# Substitutions in an antibody Fv modelled against a PemK/MazF family toxin

A helical tyrosine near the N terminus stood out in the site modelled on this type II toxin-antitoxin system PemK/MazF family toxin from an Alphaproteobacteria bacterium. All structures were computed, and the effect of each substitution was judged from the predicted interface rather than measured.

Target sequence: MTEDLDSFEEAYAMAKLPPRLTGLPMAVWITPNEGFPHDVRVRVSRIPGGRGRWPDAASVAVRPQPREIATGSLTTADFAAVGRWIDLNRAVIVDYRDGSIDIDEVLQRLARLP

Starting Fv: VH: DVQLQESGPSLVKPSQTLSLTCSVTGDSITRGYWSWIRKFPGNRLEYMGYVNSGGKANYNPSLKSRISITRDTSKNQYYLDLNSVTTEDTATYYCANLARDYWGQGTLVTVSA VL: DIVLTQSPATLSVTPGNSVSLSCRASQSVGSLLHWYQQKSHESPRLLIKFASESVSGIPSRFSGSGSGTDFTLSINSVETEDFGMYFCQQNNNGKITFGGGTKLEIK

The two are predicted to dock like this:
Amino acid sequence: MTEDLDSFEEAYAMAKLPPRLTGLPMAVWITPNEGFPHDVRVRVSRIPGGRGRWPDAASVAVRPQPREIATGSLTTADFAAVGRWIDLNRAVIVDYRDGSIDIDEVLQRLARLP
Amino acid sequence: DVQLQESGPSLVKPSQTLSLTCSVTGDSITRGYWSWIRKFPGNRLEYMGYVNSGGKANYNPSLKSRISITRDTSKNQYYLDLNSVTTEDTATYYCANLARDYWGQGTLVTVSA
Amino acid sequence: DIVLTQSPATLSVTPGNSVSLSCRASQSVGSLLHWYQQKSHESPRLLIKFASESVSGIPSRFSGSGSGTDFTLSINSVETEDFGMYFCQQNNNGKITFGGGTKLEIK
Repeated sequence: MTEDLDSFEEAYAMAKLPPRLTGLPMAVWITPNEGFPHDVRVRVSRIPGGRGRWPDAASVAVRPQPREIATGSLTTADFAAVGRWIDLNRAVIVDYRDGSIDIDEVLQRLARLP
Repeated sequence: DVQLQESGPSLVKPSQTLSLTCSVTGDSITRGYWSWIRKFPGNRLEYMGYVNSGGKANYNPSLKSRISITRDTSKNQYYLDLNSVTTEDTATYYCANLARDYWGQGTLVTVSA
Repeated sequence: DIVLTQSPATLSVTPGNSVSLSCRASQSVGSLLHWYQQKSHESPRLLIKFASESVSGIPSRFSGSGSGTDFTLSINSVETEDFGMYFCQQNNNGKITFGGGTKLEIK
């Protein structure tokens, strides 16, 4: 748990996506992770708006379907919104993690929730 | 026991391409972010860009028209090419992985006619 | 680009005294602000990560504080080995910038 959330290498490399880019009510982070210990995740701020800090963020698994890593870490409404955003953007999130695209292409391809 | 070592010419003429190699031992460049950073004579540091685990590069916008960072994973090396240099590109060039605090020792490149 | 402004540019200090170095960001970087030291003829090294977190192997006389736009590196009881350059650094989605540096020199 701690290594998943607080790795300096992972946190140093993360990309922060504010609400205006995603259509979500909170900031989220996507991380490039070339390590092998676990699959791709999205970090989700528990603070509304763009001011969230990643160390306090909840983790949501991306595949095979959106899933809270720690149950109850988000409100039901927030988890549902994040899940819809992940379904819309799964390929972009996975490609970023795999290093086949970088942040400029992420921003070009990223879809907002309506 | 990770080592990064810069190599390349110490003198480059204006309008030419400055080309440097970073040789990495003790860790694989197929993971993480592998950067070039330079230090000007006035002690100012400038981040130049990186190549990521998949071979994609991300550049400082002020350099993006003339910079290229590439890699060769079979040699565990990555490279800097800076085109159309001027005397203002005279600096000490470092290869680095900032997230792991890995730095080369730096190589001074002088751009002079 | 996020501009990091460090002050003072040069700080003269007698060993044994304490100092504080300032870094200001042109827009909020939250806590994603790191401090590096570079001594003469050496490569930079990380001193403080995430504004205030300690780094293994760095003397405890180094500490950091701040969040958002205003950050401070403190050195309690400066030692002769501490003289050199100090830089702050931020990372905004891969767009990394350094401050202009503060030179710490013997008074």

Residues are numbered sequentially along each chain, without an antibody numbering scheme. H: and L: mark the heavy and light chains, and unprefixed residues belong to the target.

In the starting model, the tyrosine, Tyr12, lay among H:Leu98, H:Ala99, L:His34 and L:Ile96, with its side chain hydrogen-bonded to L:Gln89 and its backbone to L:Asn91. Nearby, Phe8 met L:Leu46, L:Lys49 and L:Phe50. H:Tyr50 and H:Asn52 hydrogen-bonded to Asp102, while salt bridges joined H:Arg100 to Glu9 and L:Lys95 to Asp104. Each round was compared with the parent sequence, meaning the best design up to that point.

## Round 1: L:G30E

The L:G30E variant was predicted to bind better and became the parent sequence. The glycine in CDR-L1 had made no persistent target contact, whereas the glutamate formed a salt bridge with Lys16. This new charge pair probably outweighed the accompanying loss of packing between H:Arg31 and Glu34.

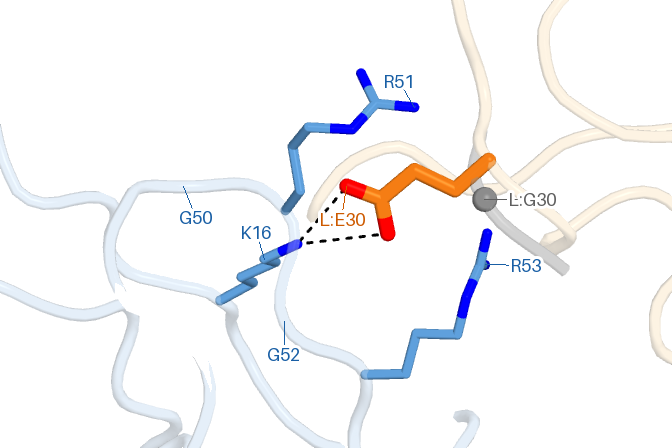
L:G30E is shown near Lys16 and Arg53, with the old side chain in gray, the new one in orange and target residues in blue. Dashes in these pictures mark polar contacts in a single prediction; some don't hold up in repeat predictions, and the text doesn't count them.

## Round 2: H:Y33L

With H:Y33L the design ranked higher, and the substitution was carried forward. The CDR-H1 tyrosine had rested against Ala13, Pro32 and Glu34, while the leucine only grazed Ala13 and Glu34. Elsewhere, H:Asn52 gained contact with Gly99 and L:His34 with Tyr12, although the H:Gly32 backbone bond to Glu34 and the L:Ile96 contact with Tyr12 disappeared. The smaller side chain may have let neighbouring loops settle more favorably.

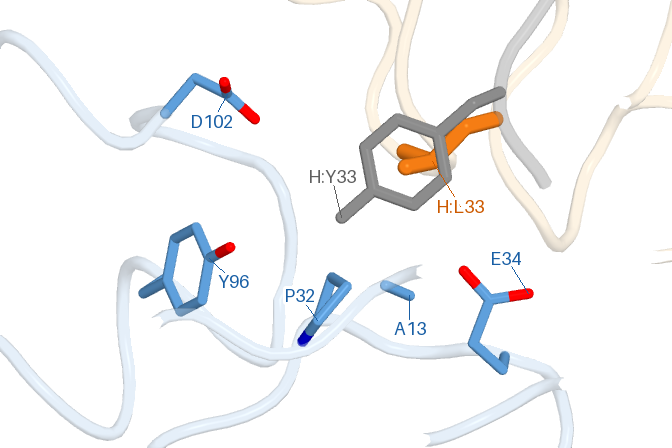
H:Y33L is shown with Ala13, Pro32 and Glu34.

## Round 3: H:Y50R

H:Y50R ranked lower and was discarded. In CDR-H2, the tyrosine had both hydrogen-bonded to Asp102 and lain against it. Arginine formed a salt bridge instead, but H:Asn52 lost its bond to the same aspartate. Despite the complementary charge, the flexible arginine seemed a poorer fit to this polar cluster than the rigid phenol.

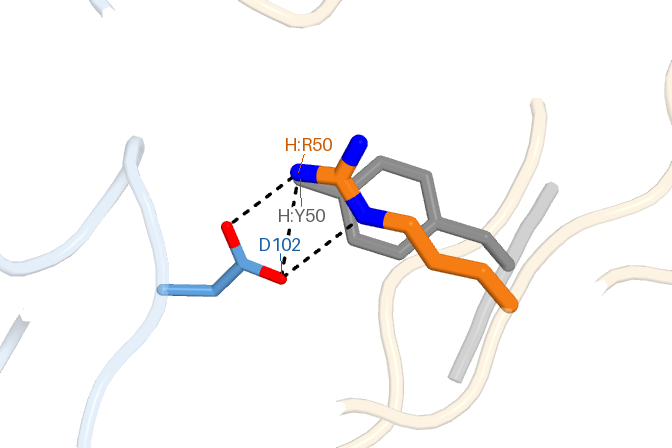
H:Y50R is shown beside Asp102.

## Round 4: H:S53Y

A large drop in rank followed H:S53Y, which was not kept. The CDR-H2 serine had lightly brushed Asn33 and the stretch from Arg97 to Gly99. Tyrosine reached Pro32 and Gly99 and hydrogen-bonded to the Tyr96 backbone, while H:Asn52 lost contact with Gly99. The ring may have crowded the loop, at a cost its added contacts could not offset.

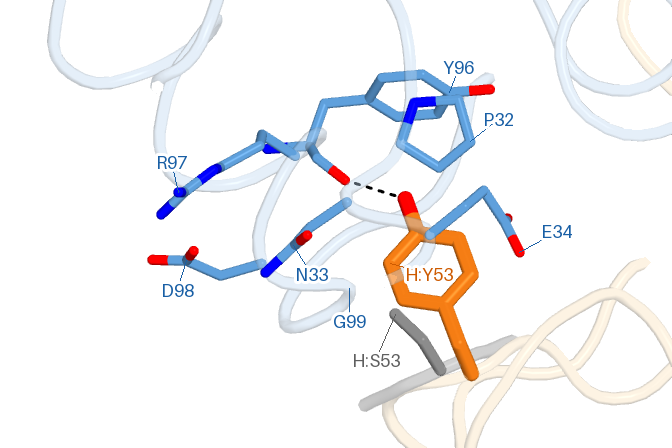
H:S53Y is shown with Pro32, Asn33, Tyr96 and Gly99.

## Round 5: L:L32F

The L:L32F variant was predicted to bind far worse, so the leucine stayed. This CDR-L1 residue had lacked a lasting target contact, and phenylalanine reached Trp54. However, L:Asn93 parted from Ala15 and H:Asn52 lost its bond to Asp102. Accommodating the aromatic pair may have disturbed the wider interface, though the contacts did not clearly explain so large a penalty.

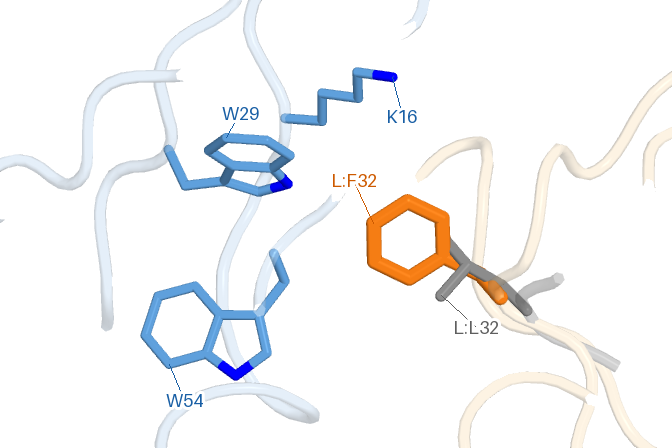
L:L32F is shown with Lys16, Trp29 and Trp54.

## Round 6: L:K95L

L:K95L ranked far lower and was dropped. By this stage the CDR-L3 lysine made only marginal contact with Asp104, yet the leucine variant could not be placed reliably on the target. A positive charge near this acidic region may have mattered even without a persistent salt bridge.

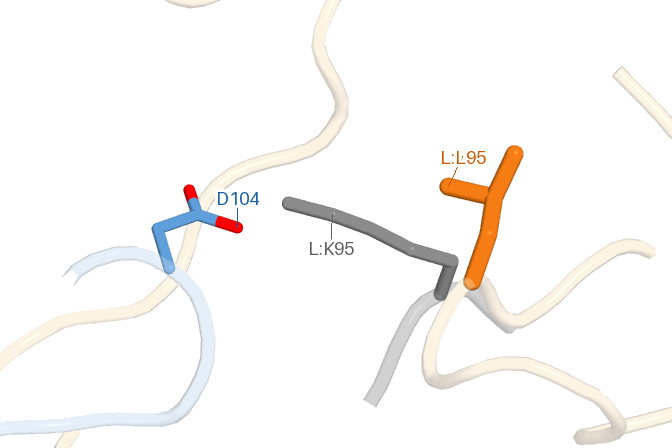
L:K95L is shown near Asp104, with the variant laid onto the earlier design's pose.

## Round 7: L:E53I

The ranking was essentially unchanged by L:E53I, and the parent sequence was retained. Neither glutamate nor isoleucine at this CDR-L2 position engaged the target consistently, which probably explains why exchanging a charge for a hydrophobic group mattered so little.

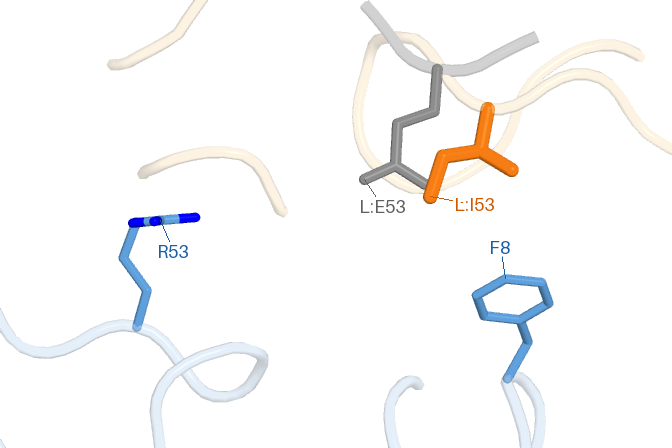
L:E53I is shown with Phe8 and Arg53.

## Round 8: H:N58K/L:K49I

Together, H:N58K/L:K49I ranked far lower, and neither was kept. In the parent sequence, H:Asn58 of CDR-H2 had hydrogen-bonded to Asp102, and the framework residue L:Lys49 had lain against Phe8. The variant had no dependable placement from which to read new contacts. Because separate parts of the interface were altered at once, the loss could not be assigned to either substitution.

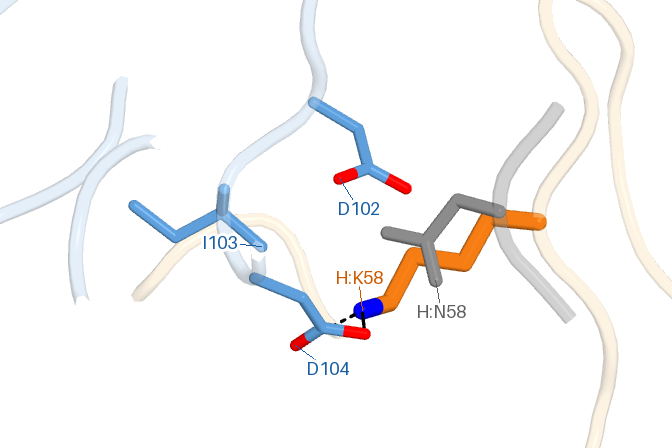
H:N58K is shown with Asp102, Ile103 and Asp104.

## Round 9: L:N93Q

Lengthening a CDR-L3 amide through L:N93Q gave a design predicted to bind worse, and it was set aside. Glutamine preserved the hydrogen bond to the Lys16 backbone, but its packing moved from Ala15 to Lys16, and the H:Asn52 bond to Asp102 was lost. The shorter asparagine apparently matched the spacing of this target strand more closely.

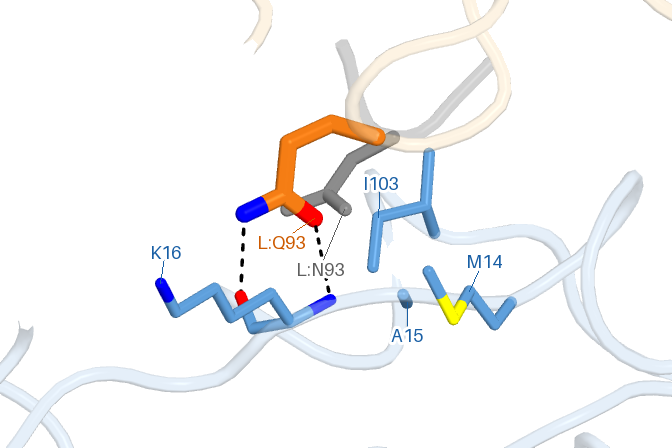
L:N93Q is shown with Met14, Ala15 and Lys16.

## Round 10: L:H34W/L:K49W

The double substitution L:H34W/L:K49W ranked lower and was not adopted. L:Trp34 in CDR-L1 contacted Tyr12 as the histidine had, and L:Trp49 added Ala11 to the lysine's contact with Phe8. Meanwhile, L:Phe50 left Phe8 and met Pro55. The combined bulk may have displaced an existing aromatic contact, although the separate effects were unresolved.

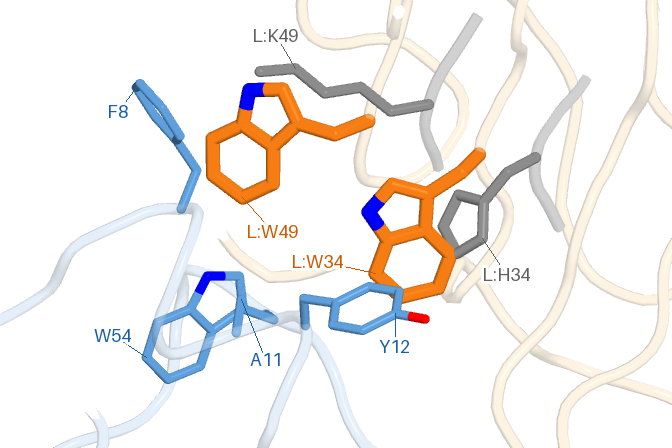
L:H34W/L:K49W is shown with Phe8, Ala11, Tyr12 and Trp54.

## Round 11: H:N58Y/H:R100N

H:N58Y/H:R100N was predicted to bind far worse, leaving the parent sequence in place. H:Asn58 had bonded to Asp102, and H:Arg100 in CDR-H3 had rested against Glu9, but the variant's position on the target was uncertain. Losing either the small hydrogen-bond donor or the positive charge beside Glu9 could have contributed.

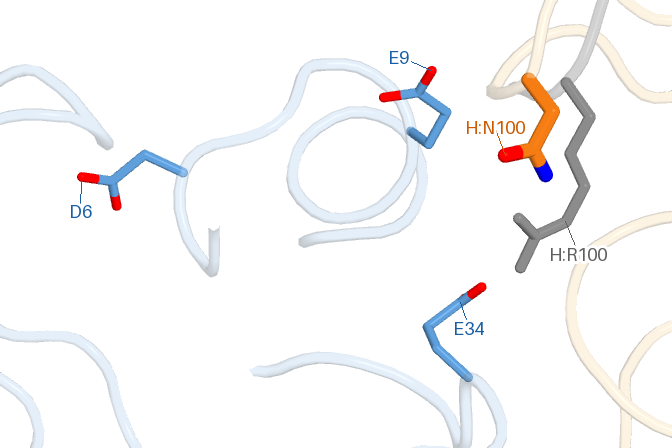
H:R100N is shown with Asp6, Glu9 and Glu34.

## Round 12: L:K95N

With L:K95N the design ranked lower and was rejected. The lysine's faint contact with Asp104 vanished, the asparagine found no regular partner, and the Fv shifted on the target. H:Tyr50 lost Asp102, H:Asn52 moved from Gly99 to Glu34, and H:Leu33 met Tyr12. Since both neutral replacements fared poorly, the lysine's charge probably helped orient the Fv.

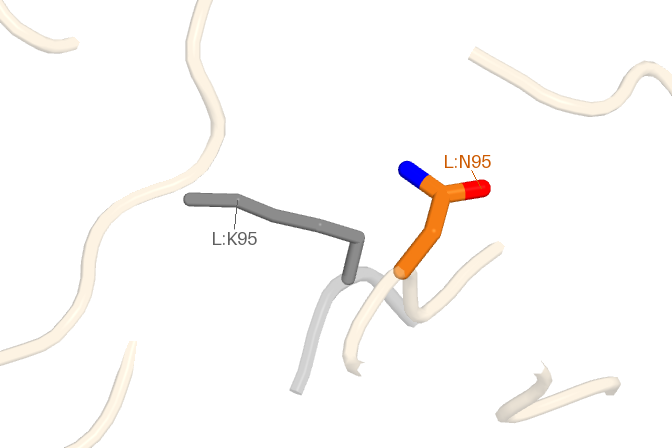
L:K95N is shown with the old binder laid onto the new pose and no target residue close enough to be drawn.

## Round 13: H:G54K/H:K56Q

A steep fall in rank accompanied H:G54K/H:K56Q, and both CDR-H2 substitutions were discarded. H:Gly54 had skimmed Asp98 and Gly99, while H:Lys56 had lain along Ile101. No trustworthy arrangement emerged for the variant. Adding a side chain so near the target or removing the lysine's packing might have been responsible.

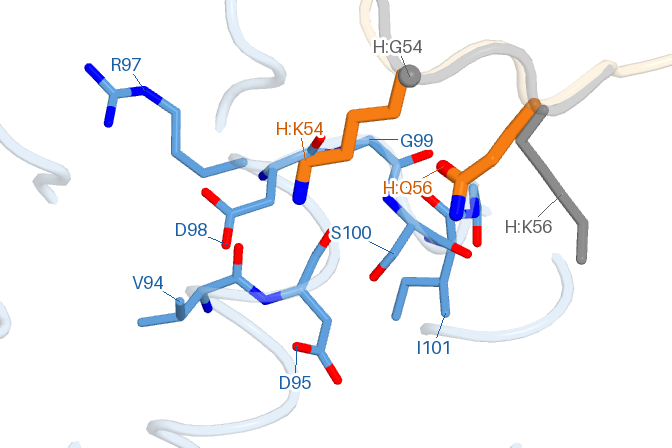
H:G54K/H:K56Q is shown near Asp98, Gly99 and Ile101, with the variant laid onto the earlier design's pose.

## Round 14: H:G54F/L:N91F

The H:G54F/L:N91F variant was predicted to bind worse and went no further. H:Phe54 covered Asn33, Asp98 and Gly99, where glycine had made little contact. In CDR-L3, L:Phe91 met Ala11 and Tyr12 but gave up the asparagine's bond to the Tyr12 backbone. H:Ser53 gained a bond to Glu34, while H:Tyr50 lost Asp102. The pair seemed to trade well-placed polar contacts for less useful nonpolar ones.

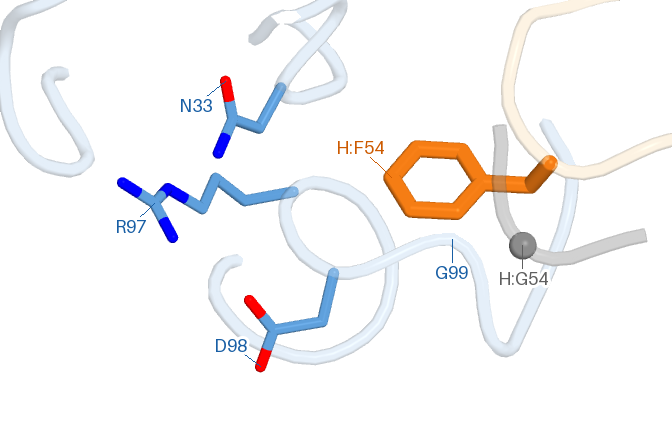
H:G54F is shown with Asn33, Arg97, Asp98 and Gly99.

## Round 15: H:N58S/L:K95L

H:N58S/L:K95L ranked far below the parent sequence and was not retained. The shorter H:Ser58 only grazed Asp102 where asparagine had hydrogen-bonded, and H:Asn52 also lost its bond there. L:Leu95 did not preserve the lysine's light contact with Asp104. Because L:K95L alone had already ranked far lower, the cost of the serine remained unknown.

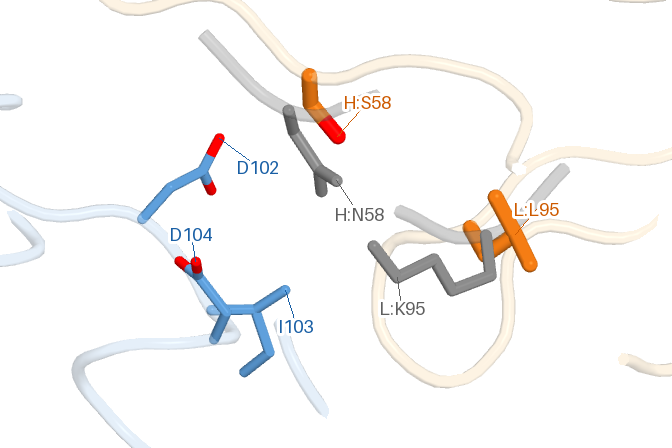
H:N58S/L:K95L is shown with Asp102, Ile103 and Asp104.

## Round 16: H:G32D/L:N91Q

Combining H:G32D/L:N91Q gave a design predicted to bind much worse, and neither was carried forward. In CDR-H1, the aspartate made a backbone-to-backbone bond with Asn33 and pressed against Glu34, both of which glycine had only brushed. L:Gln91 kept the bond to the Tyr12 backbone and added packing, but H:Asn52 lost its Asp102 bond and L:Asn93 left Ala15. Repulsion between H:Asp32 and Glu34 was plausible, though neither substitution was tested alone.

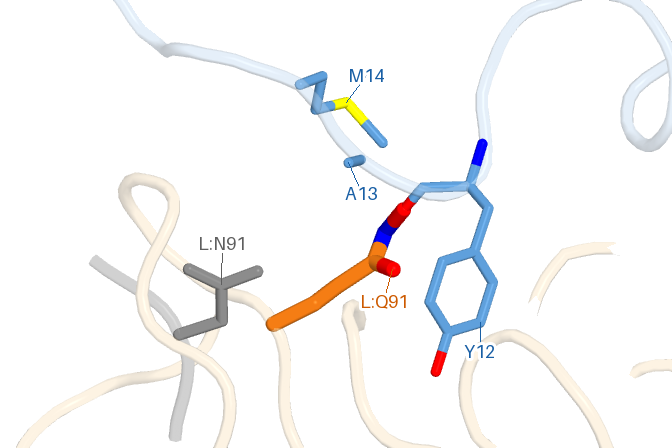
L:N91Q is shown with Tyr12, Ala13 and Met14.

## Round 17: H:A99P/L:E53Y

H:A99P/L:E53Y ranked higher and became the parent sequence. In CDR-H3, proline kept the alanine's contacts with Glu9 and Tyr12, and the H:Gly32 backbone bond to Glu34 returned. L:Tyr53, like the glutamate before it, stayed largely clear of the target. Proline may have stiffened the loop in a suitable shape, but the gain could be credited only to the pair.

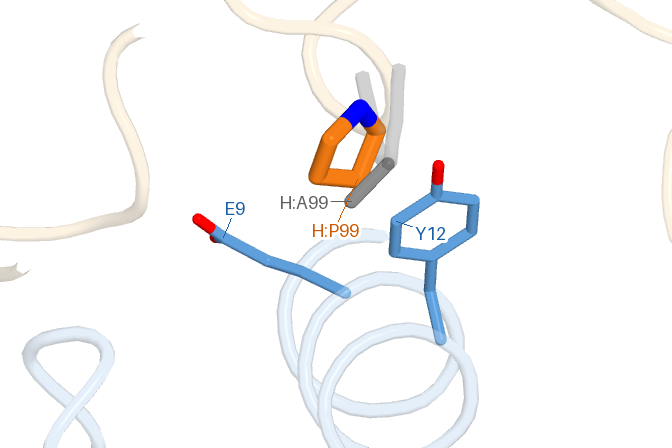
H:A99P is shown with Glu9 and Tyr12.

## Round 18: L:K49N

The L:K49N variant ranked lower, and the lysine was kept. Asparagine scarcely reached Phe8, against which the lysine had rested, and H:Asn58 lost its bond to Asp102. Lysine's long, slender side chain probably suited this space, consistent with the lower ranks of the earlier pairs containing a branched isoleucine or a bulky tryptophan here.

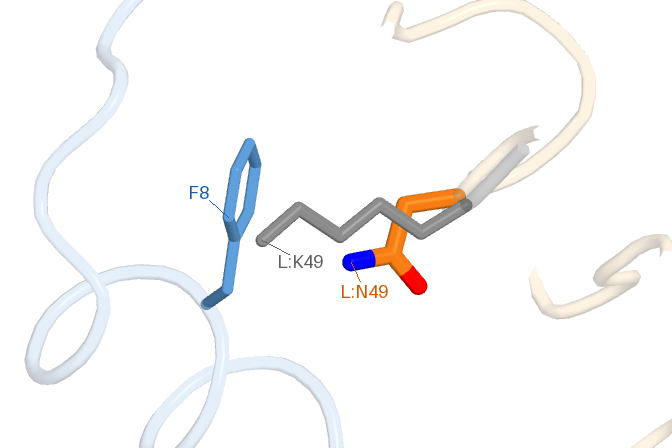
L:K49N is shown beside Phe8.

## The resulting design and the target's preferences

The best design overall carried H:Y33L/H:A99P/L:G30E/L:E53Y. It was predicted to bind far better than the starting Fv, with moderate confidence in the modelled interface.

Final Fv: VH: DVQLQESGPSLVKPSQTLSLTCSVTGDSITRGLWSWIRKFPGNRLEYMGYVNSGGKANYNPSLKSRISITRDTSKNQYYLDLNSVTTEDTATYYCANLPRDYWGQGTLVTVSA VL: DIVLTQSPATLSVTPGNSVSLSCRASQSVESLLHWYQQKSHESPRLLIKFASYSVSGIPSRFSGSGSGTDFTLSINSVETEDFGMYFCQQNNNGKITFGGGTKLEIK

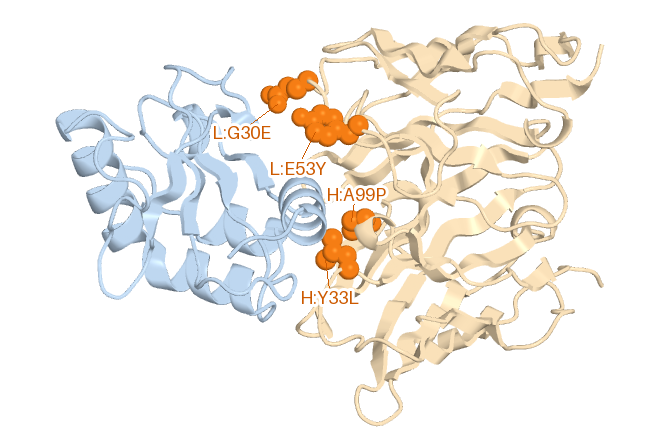
The whole final complex is shown with the target in pale blue, the binder in pale orange and side chains that differ from the start as orange spheres.

Around the target helix, the predictions favored a close fit. Tyr12 was enclosed by the compact H:Pro99, the ring of L:His34 and the hydrogen-bonding amides of L:Gln89 and L:Asn91. Phe8 was served by the long L:Lys49 and the aromatic L:Phe50. Along Ala15 and Lys16, the short amide of L:Asn93 was preferred.

Asp102 was held by neutral hydrogen-bond donors at H:Tyr50, H:Asn52 and H:Asn58, with H:Lys56 lying along Ser100 and Ile101. Weakening of this network recurred among lower-ranked designs. Elsewhere, the favored designs offered complementary charges: an acid at L:30 for Lys16, arginine at H:100 for Glu9 and lysine at L:95 near Asp104.

The predictions argued against aromatic bulk at H:33, H:53 and L:32, arginine at H:50, and neutral replacements at L:95. Less certainly, since they were changed only in pairs, they favored keeping glycine at H:32 and H:54. Overall, they favored modest side chains that preserved the contacts at Phe8, Tyr12 and Asp102 over larger ones that merely touched more of the target.